Client: The target is a DUF4333 domain-containing protein from Streptomyces, possibly just one domain of it: MTTRNGHTVSKDKLADTVAERLAATTGQAKPDITCPEALEGKADATTRCTLTAADGSTLGVTVTVSAVDGDNVDFDIKADDTPTPAS

The starting binder is a nanobody: EVQLVESGGGLVQPGGSLRLSCAASDYTGIPLVMGWYRQAPGKGREFVAAINIDGRTKYADSVKGRFTISRDNSKNTVYLQMNSLRAEDTAVYYCAAFGLLDGAALYWGQGTQVTVSS

Structure prediction before any mutation:
């Protein structure tokens, strides 16, 4: 039997982590972040999450695992330069 | 209410320079991304340059090497230094900011006219 602890970061936990980091960096409240799937807790694993604004505009956010130390996973979080306006 | 206020537009000869500024007034915190777009008469709005909160930049190919974007996070202000201006740079330049304030939003300025003519 293989435990999943330390192998993946759930999509909901990942989204919350991204939201917390962006809030801290900007000095603002946590944004609405959606990540499409769990991310492997392995260096260089990457996924694309989406920030959805209240006005319906969106911004892509690239999340990359930068380090793994036991149960601790560090992320590099880079917001896109070009938002998508609401339709 | 958040407002983006552009300044620094005007009339300039080909080869000249202008420096655009845009301040995000009444913005609490720091916008995640600020940038510049432009719209020439009869054309769609096109991307010019953007700068992320961490200083990462992106430029349209048509302006690389001539335009430099920068920001001052203490003033929530973005700048566009435009050098070696050409007639095709004639447009209304719009400031844009994407930030997390009040559930996140994309904000636009009202635009400043840049005219490059002999």
């Amino acid at each position: 039997m293989t435990t999943r602890n330390g192998h993946t970061v759930s999509k909901d936990k990942l989204a919350d982590t991204v939201a917390e980091r962006l809030a801290a960096t900007t000095g603002q409240a946590k944004p609405d972040i959606t990540c499409p799937e769990a991310l492997e807790g392995k260096a260089d694993a990457t996924t694309r999450c989406t920030l959805t604004a209240a006005d319906g505009s969106t911004l892509g956010v690239t999340v990359t695992v930068s380090a793994v130390d036991g149960d601790n996973v560090d992320f590099d979080i880079k917001a896109d330069d070009t938002p998508t306006p609401a339709s | 209410e958040v407002q983006l206020v552009e300044s620094g537009g005007g009339l300039v000869q080909p080869g000249g320079s202008l420096r655009l500024s845009c301040a995000a007034s009444d913005y609490t915190g720091i916008p995640l991304v600020m940038g510049w777009y432009r719209q020439a008469p009869g054309k769609g709005r096109e991307f010019v340059a953007a700068i992320n909160i961490d200083g990462r930049t992106k430029y349209a190919d048509s302006v690389k090497g001539r335009f430099t974007i920068s920001r001052d996070n203490s003033k929530n202000t973005v700048y566009l230094q435009m050098n070696s201006l050409r007639a095709e740079d004639t447009a209304v330049y719009y400031c844009a900011a994407f930030g997390l304030l009040d559930g996140a939003a994309l904000y636009w300025g009202q635009g400043t006219q840049v005219t490059v003519s002999s």

Where does it sit?

Consultant: Structures and outcomes here are all computed, so every statement about binding is a prediction. Numbering is sequential along each chain, not an antibody scheme.

CDR1 meets the target's helical Leu22 and Thr26 and the following loop at Gln28, and reaches strand residues Leu59 and Ala79. CDR2 faces target Thr25, Thr26 and Lys78 through Asp81. CDR3 stretches from target Gln28 across Leu51 and Ala53 to Asp55 and Pro83. Each mutant is compared with the incumbent, the best design so far.

Client: What does valine in place of Asn52 do in CDR2?

Consultant: It is expected to enhance affinity, and becomes the incumbent. Asparagine hydrogen-bonds to target Asp81 and the backbone of Ala79 and Asp80, whereas valine simply rests against Asp81. Those bonds may barely repay the cost of stripping water from an amide.

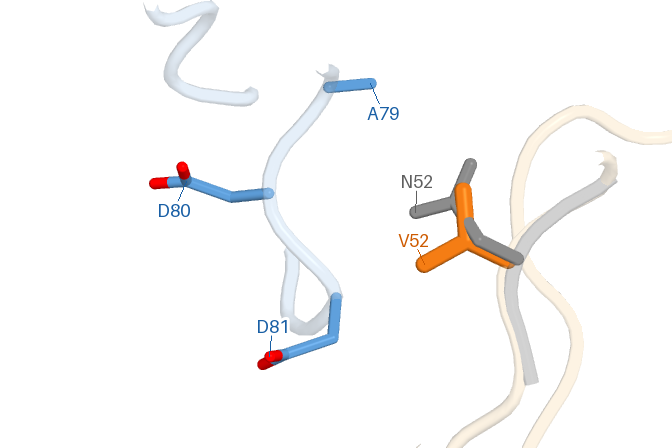
Valine in place of Asn52 near target Ala79, Asp80 and Asp81, with the old side chain gray, the new one orange and target residues blue. These views use one predicted model apiece and draw its polar contacts as dashes; some don't hold up in repeat predictions, and the text doesn't count them.

Client: And alanine in place of Val33, in CDR1?

Consultant: Predicted binding is much weaker. Valine presses against target Asp81, but alanine only grazes Asp80 and Asp81, probably leaving a gap.

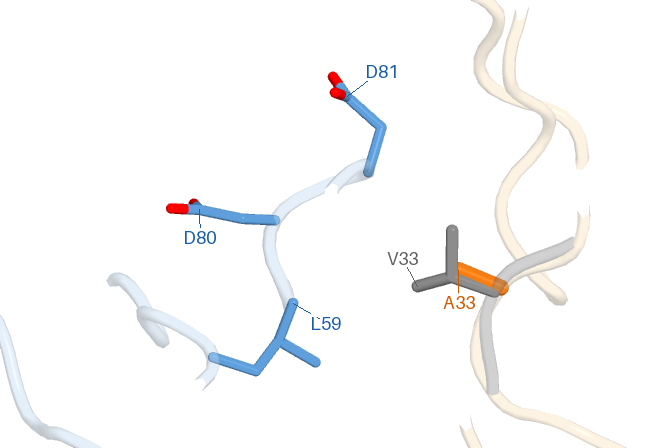
Alanine in place of Val33, with target Leu59, Asp80 and Asp81.

Client: What about leucine in place of Phe98, in CDR3?

Consultant: That scores far below the incumbent. The ring covers target Leu51, Ala53, Leu59 and Pro83, while leucine keeps only Leu59. Despite new contacts elsewhere, the loop also loses hydrogen bonds to target Ala54 and Asp55. This hydrophobic patch seems to need a broad side chain.

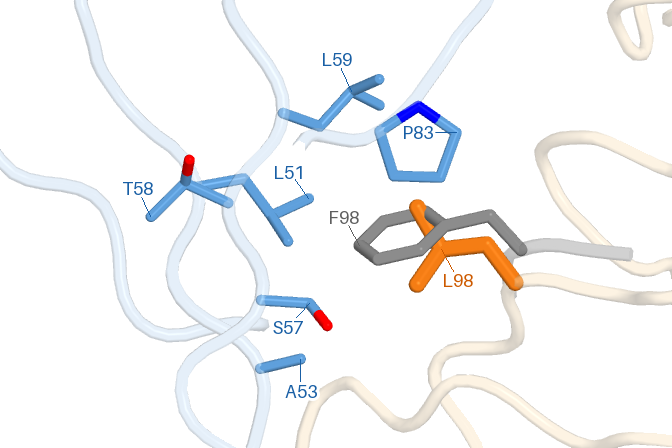
Leucine in place of Phe98, with target Leu51, Ala53, Leu59 and Pro83.

Client: How does glutamine in place of Arg56 fare in CDR2?

Consultant: It is inferior by the score. Arginine lies along target Lys78, despite their shared positive charge, and hydrogen-bonds to the backbone of Ala79. Glutamine removes the repulsion but hardly reaches either residue.

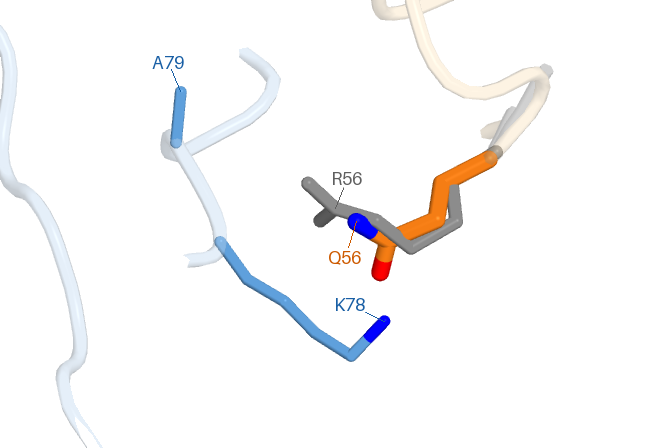
Glutamine in place of Arg56, with target Lys78 and Ala79.

Client: Threonine in place of Ala50, also in CDR2?

Consultant: It is predicted to be tolerated, with no real change, so Ala50 stays. Packing against target Asp81 gives way to a hydrogen bond with its backbone, apparently an even trade.

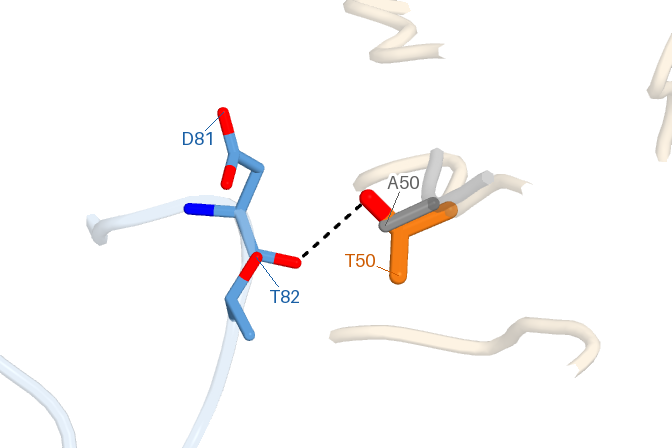
Threonine in place of Ala50, with target Asp81 and Thr82.

Client: Suppose we put isoleucine in place of Val52.

Consultant: That is expected to reduce affinity. Isoleucine touches target Asp80 as well as Asp81, but its extra carbon may crowd this acidic loop or shield it from water.

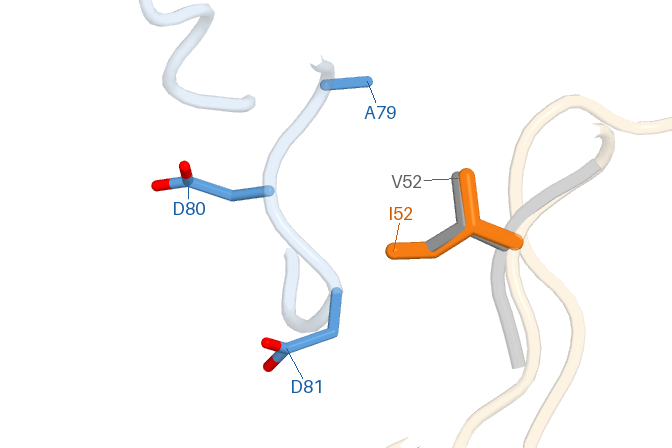
Isoleucine in place of Val52, with target Ala79, Asp80 and Asp81.

Client: What happens with threonine in place of Ile53, in CDR2?

Consultant: The mutant scores far lower. Isoleucine lies against Thr25 and Thr26 of the target helix; the smaller, polar threonine just brushes Thr25. Those threonines offer methyl groups, which plausibly suit a hydrocarbon partner.

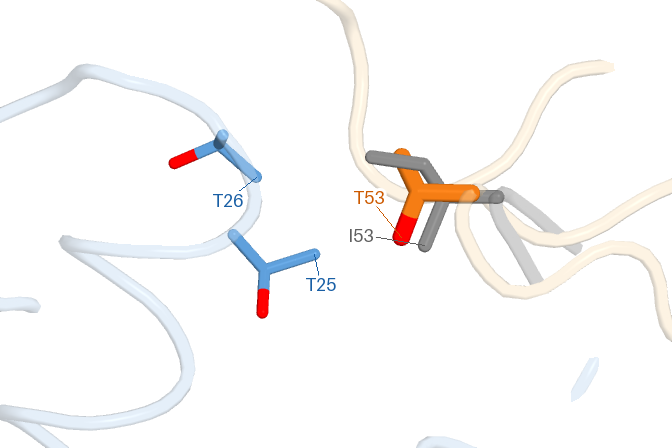
Threonine in place of Ile53, with target Thr25 and Thr26.

Client: And tyrosine in place of Gly29, in CDR1?

Consultant: It is predicted to be very damaging. Neither residue makes much contact, but with tyrosine the binder's Ile30 loses its backbone hydrogen bond to target Thr26, and Ile53 comes off that same residue. Binder Phe98 gains target Ser57 and Thr58, suggesting a shifted fit. The loop may need glycine's flexibility or small size.

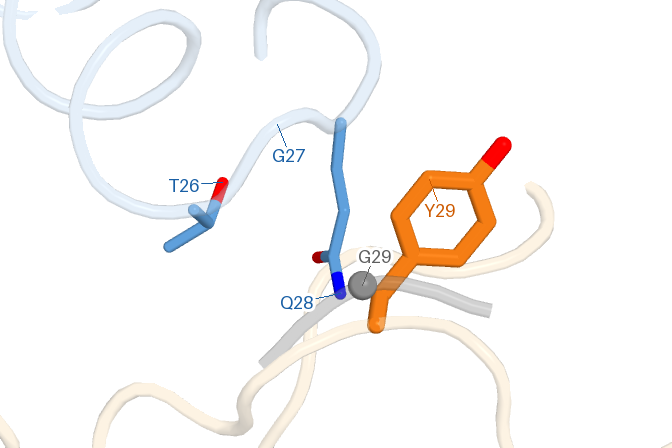
Tyrosine in place of Gly29, with target Thr26, Gly27 and Gln28.

Client: What about isoleucine in place of Val33?

Consultant: Predicted binding is stronger, and this mutant takes over as the incumbent. Isoleucine keeps target Asp81 and adds Leu59 and Thr82, although binder Ala50 loses touch with Asp81. The progression from alanine through valine to isoleucine suggests a space that rewards filling.

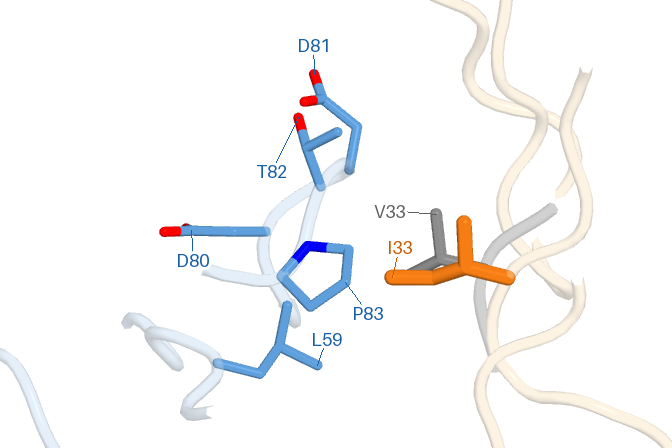
Isoleucine in place of Val33, with target Leu59, Asp81 and Thr82.

Client: Proline in place of Leu100, in CDR3?

Consultant: It is far inferior by the score. Leucine nestles among target Leu22, Thr26, Gln28 and Pro31, and its backbone hydrogen-bonds to Gln28. Proline, short and lacking a backbone NH, only skims Gln28 and Pro31. Bonds from binder Tyr27 to target Gln28 and binder Ala104 to target Ala54 also disappear.

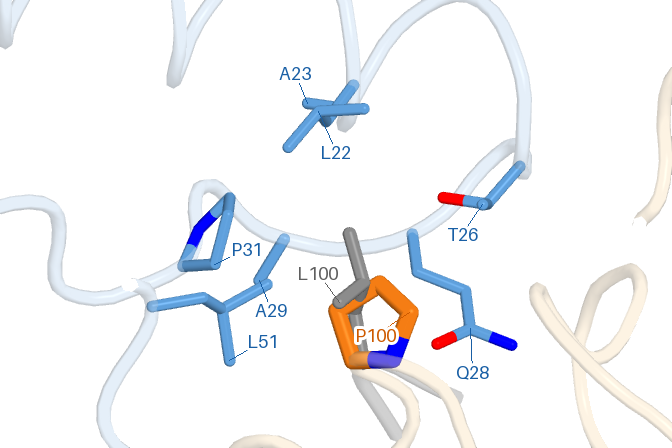
Proline in place of Leu100, with target Leu22, Thr26, Gln28 and Pro31.

Client: How about threonine in place of Tyr27, in CDR1?

Consultant: That is expected to reduce affinity sharply. Tyrosine hydrogen-bonds to target Gln28, while threonine makes no lasting contact, presumably for lack of reach. The backbone bonds to Gln28 also move, from binder Thr28 and Leu100 to Ile30 and Leu101, so tyrosine may organize this network.

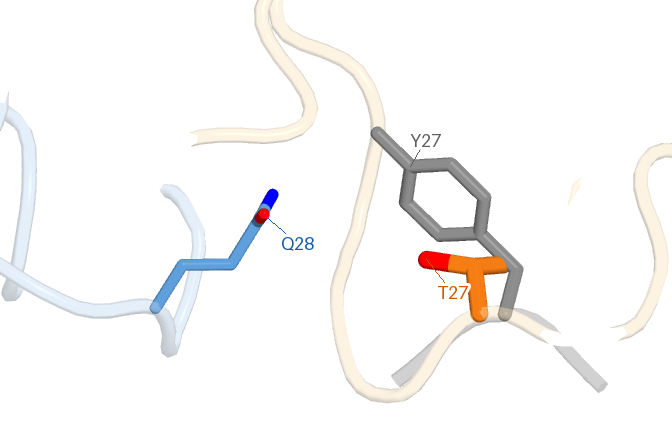
Threonine in place of Tyr27, with target Gln28.

Client: Asparagine in place of Gly103, in CDR3?

Consultant: It scores below the incumbent. Both residues make the same backbone hydrogen bond to target Ala54, so the contacts don't explain the drop.

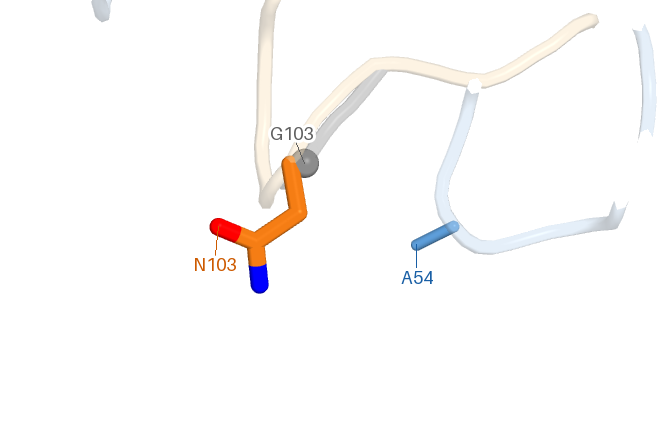
Asparagine in place of Gly103, with target Ala54.

Client: What does valine in place of Ile53 give?

Consultant: Predicted binding is weaker. Valine holds target Thr25 but loses Thr26. It does less harm than the similarly sized threonine, suggesting that both length and hydrophobicity count here.

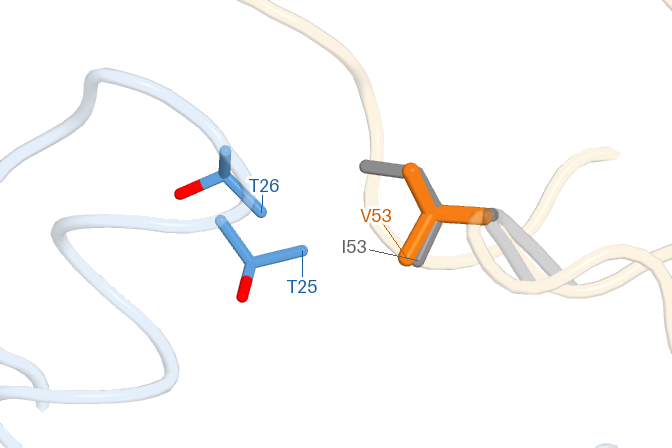
Valine in place of Ile53, with target Thr25 and Thr26.

Client: And isoleucine in place of Asp102, in CDR3?

Consultant: The edit is predicted to be advantageous, and is carried into the incumbent. Aspartate scarcely touches target Ala54, and isoleucine scarcely touches Ala29, but the loop's contacts shift. Binder Leu100 gains a backbone bond to target Ala29 and packing with Leu51, and binder Leu101 settles against target Gln28. Some contacts with target Thr26, Ala53 and Ala54 are lost. The benefit may be indirect, through this rearrangement or through removing a negative charge near an acidic target.

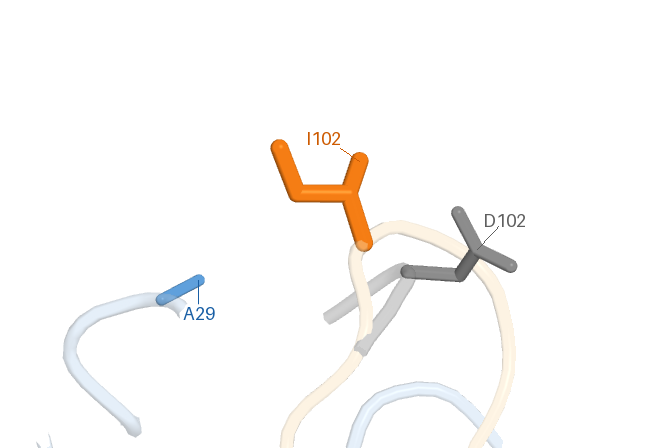
Isoleucine in place of Asp102, with target Ala29.

Client: What about alanine in place of Leu100?

Consultant: The mutant scores far below the incumbent. Alanine keeps the backbone bond to target Gln28 but gives up the one to Ala29, along with packing against Leu22, Gln28, Pro31 and Leu51. Taken with proline, this points to leucine's hydrophobic bulk as an anchor.

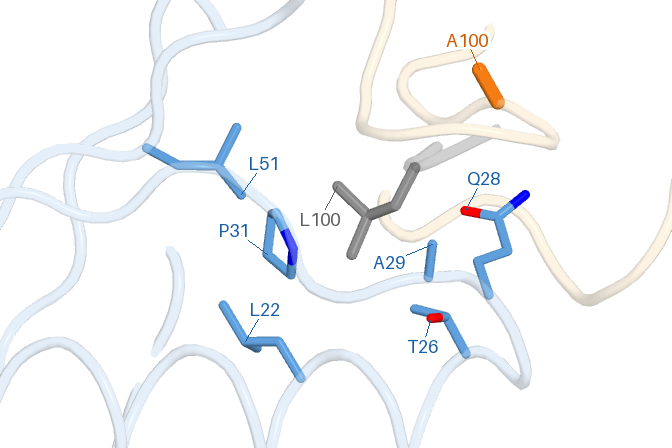
Alanine in place of Leu100, with target Leu22, Gln28, Pro31 and Leu51.

Client: Asparagine in place of Arg56?

Consultant: It scores about level, and Arg56 stays. Asparagine leaves target Lys78 and Ala79 and only brushes Asp81. Glutamine also lost those contacts, in an earlier incumbent, yet scored lower, so contacts alone don't account for the difference.

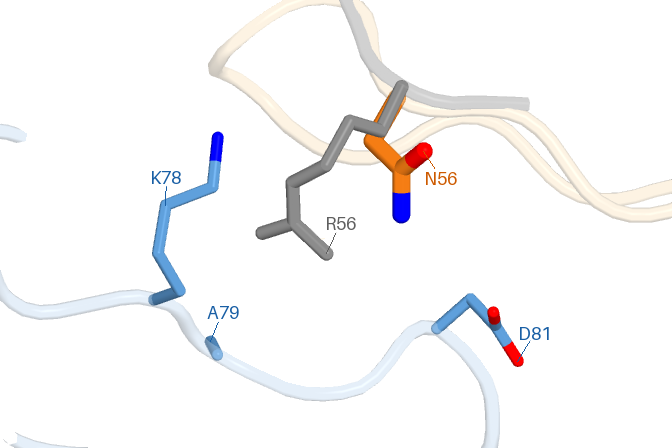
Asparagine in place of Arg56, with target Lys78, Ala79 and Asp81.

Client: How does valine in place of Ile30 fare in CDR1?

Consultant: Predicted binding is essentially unchanged, and the incumbent keeps Ile30. Both residues bond to target Thr26 backbone to backbone, which probably explains why trimming the side chain matters little.

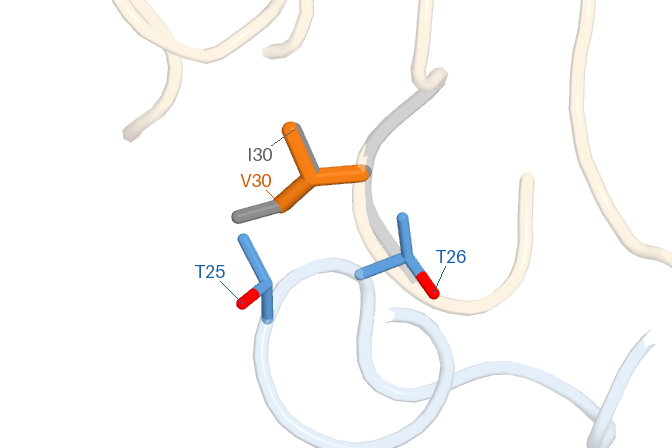
Valine in place of Ile30, with target Thr25 and Thr26.

Client: And tyrosine in place of Leu101, in CDR3?

Consultant: It is expected to reduce affinity greatly. Leucine sits against target Gln28, whereas tyrosine hardly meets it, and binder Tyr27 loses its hydrogen bond there. The ring seems to disturb that cluster, and new contacts with target Asp55, Leu59 and Pro85 don't compensate.

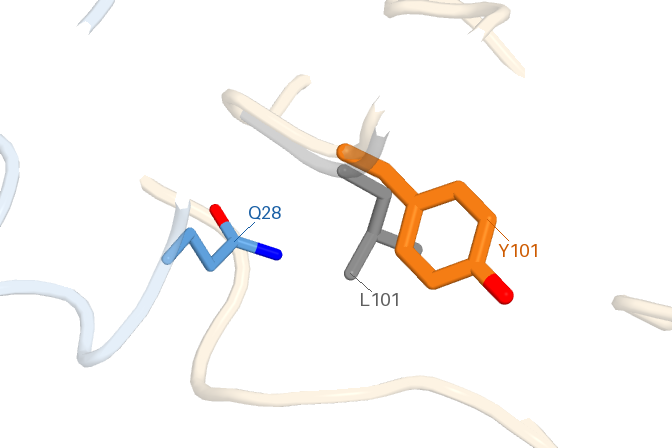
Tyrosine in place of Leu101, with target Gln28.

Client: Which design is best overall?

Consultant: The one carrying Ile33, Val52 and Ile102. It scores far above the start, and its modelled interface is confident.

Its sequence is: EVQLVESGGGLVQPGGSLRLSCAASDYTGIPLIMGWYRQAPGKGREFVAAIVIDGRTKYADSVKGRFTISRDNSKNTVYLQMNSLRAEDTAVYYCAAFGLLIGAALYWGQGTQVTVSS

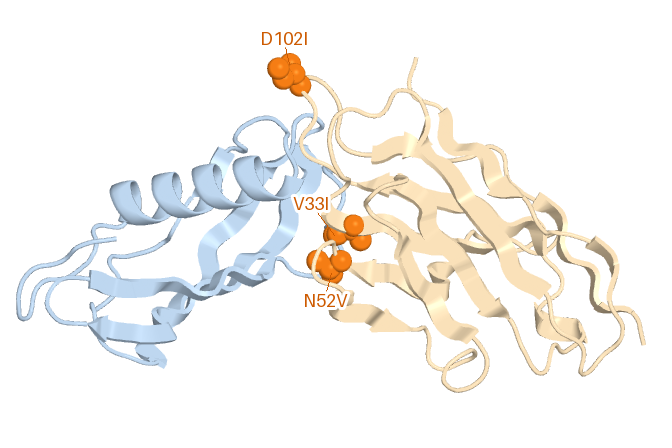
The final complex, with the target pale blue, the binder pale orange and side chains that differ from the start as orange spheres.

Client: So what does this target want from a binder?

Consultant: The predictions favor well-fitted hydrophobic side chains. The binder's Phe98 spreads its ring over target Ala53, Leu59 and Pro83; its Leu100 sits among target Leu22, Pro31 and Leu51; and its Ile53 covers target Thr25 and Thr26. Beside target Asp81, they favor isoleucine at binder position 33 and the more compact valine at 52.

Target Gln28 is best served by a long hydrogen-bonding side chain, Tyr27, with Leu101 packed alongside. Isoleucine is preferred to aspartate at binder position 102, while 30 and 50 accept the conservative changes tried, and 56 gives mixed results.

The predictions argue against shrinking binder residues 27, 33, 53, 98 or 100, replacing the glycines at 29 and 103, or adding bulk at 52 and 101. An extra hydrogen bond or contact is not by itself a reason to expect stronger binding.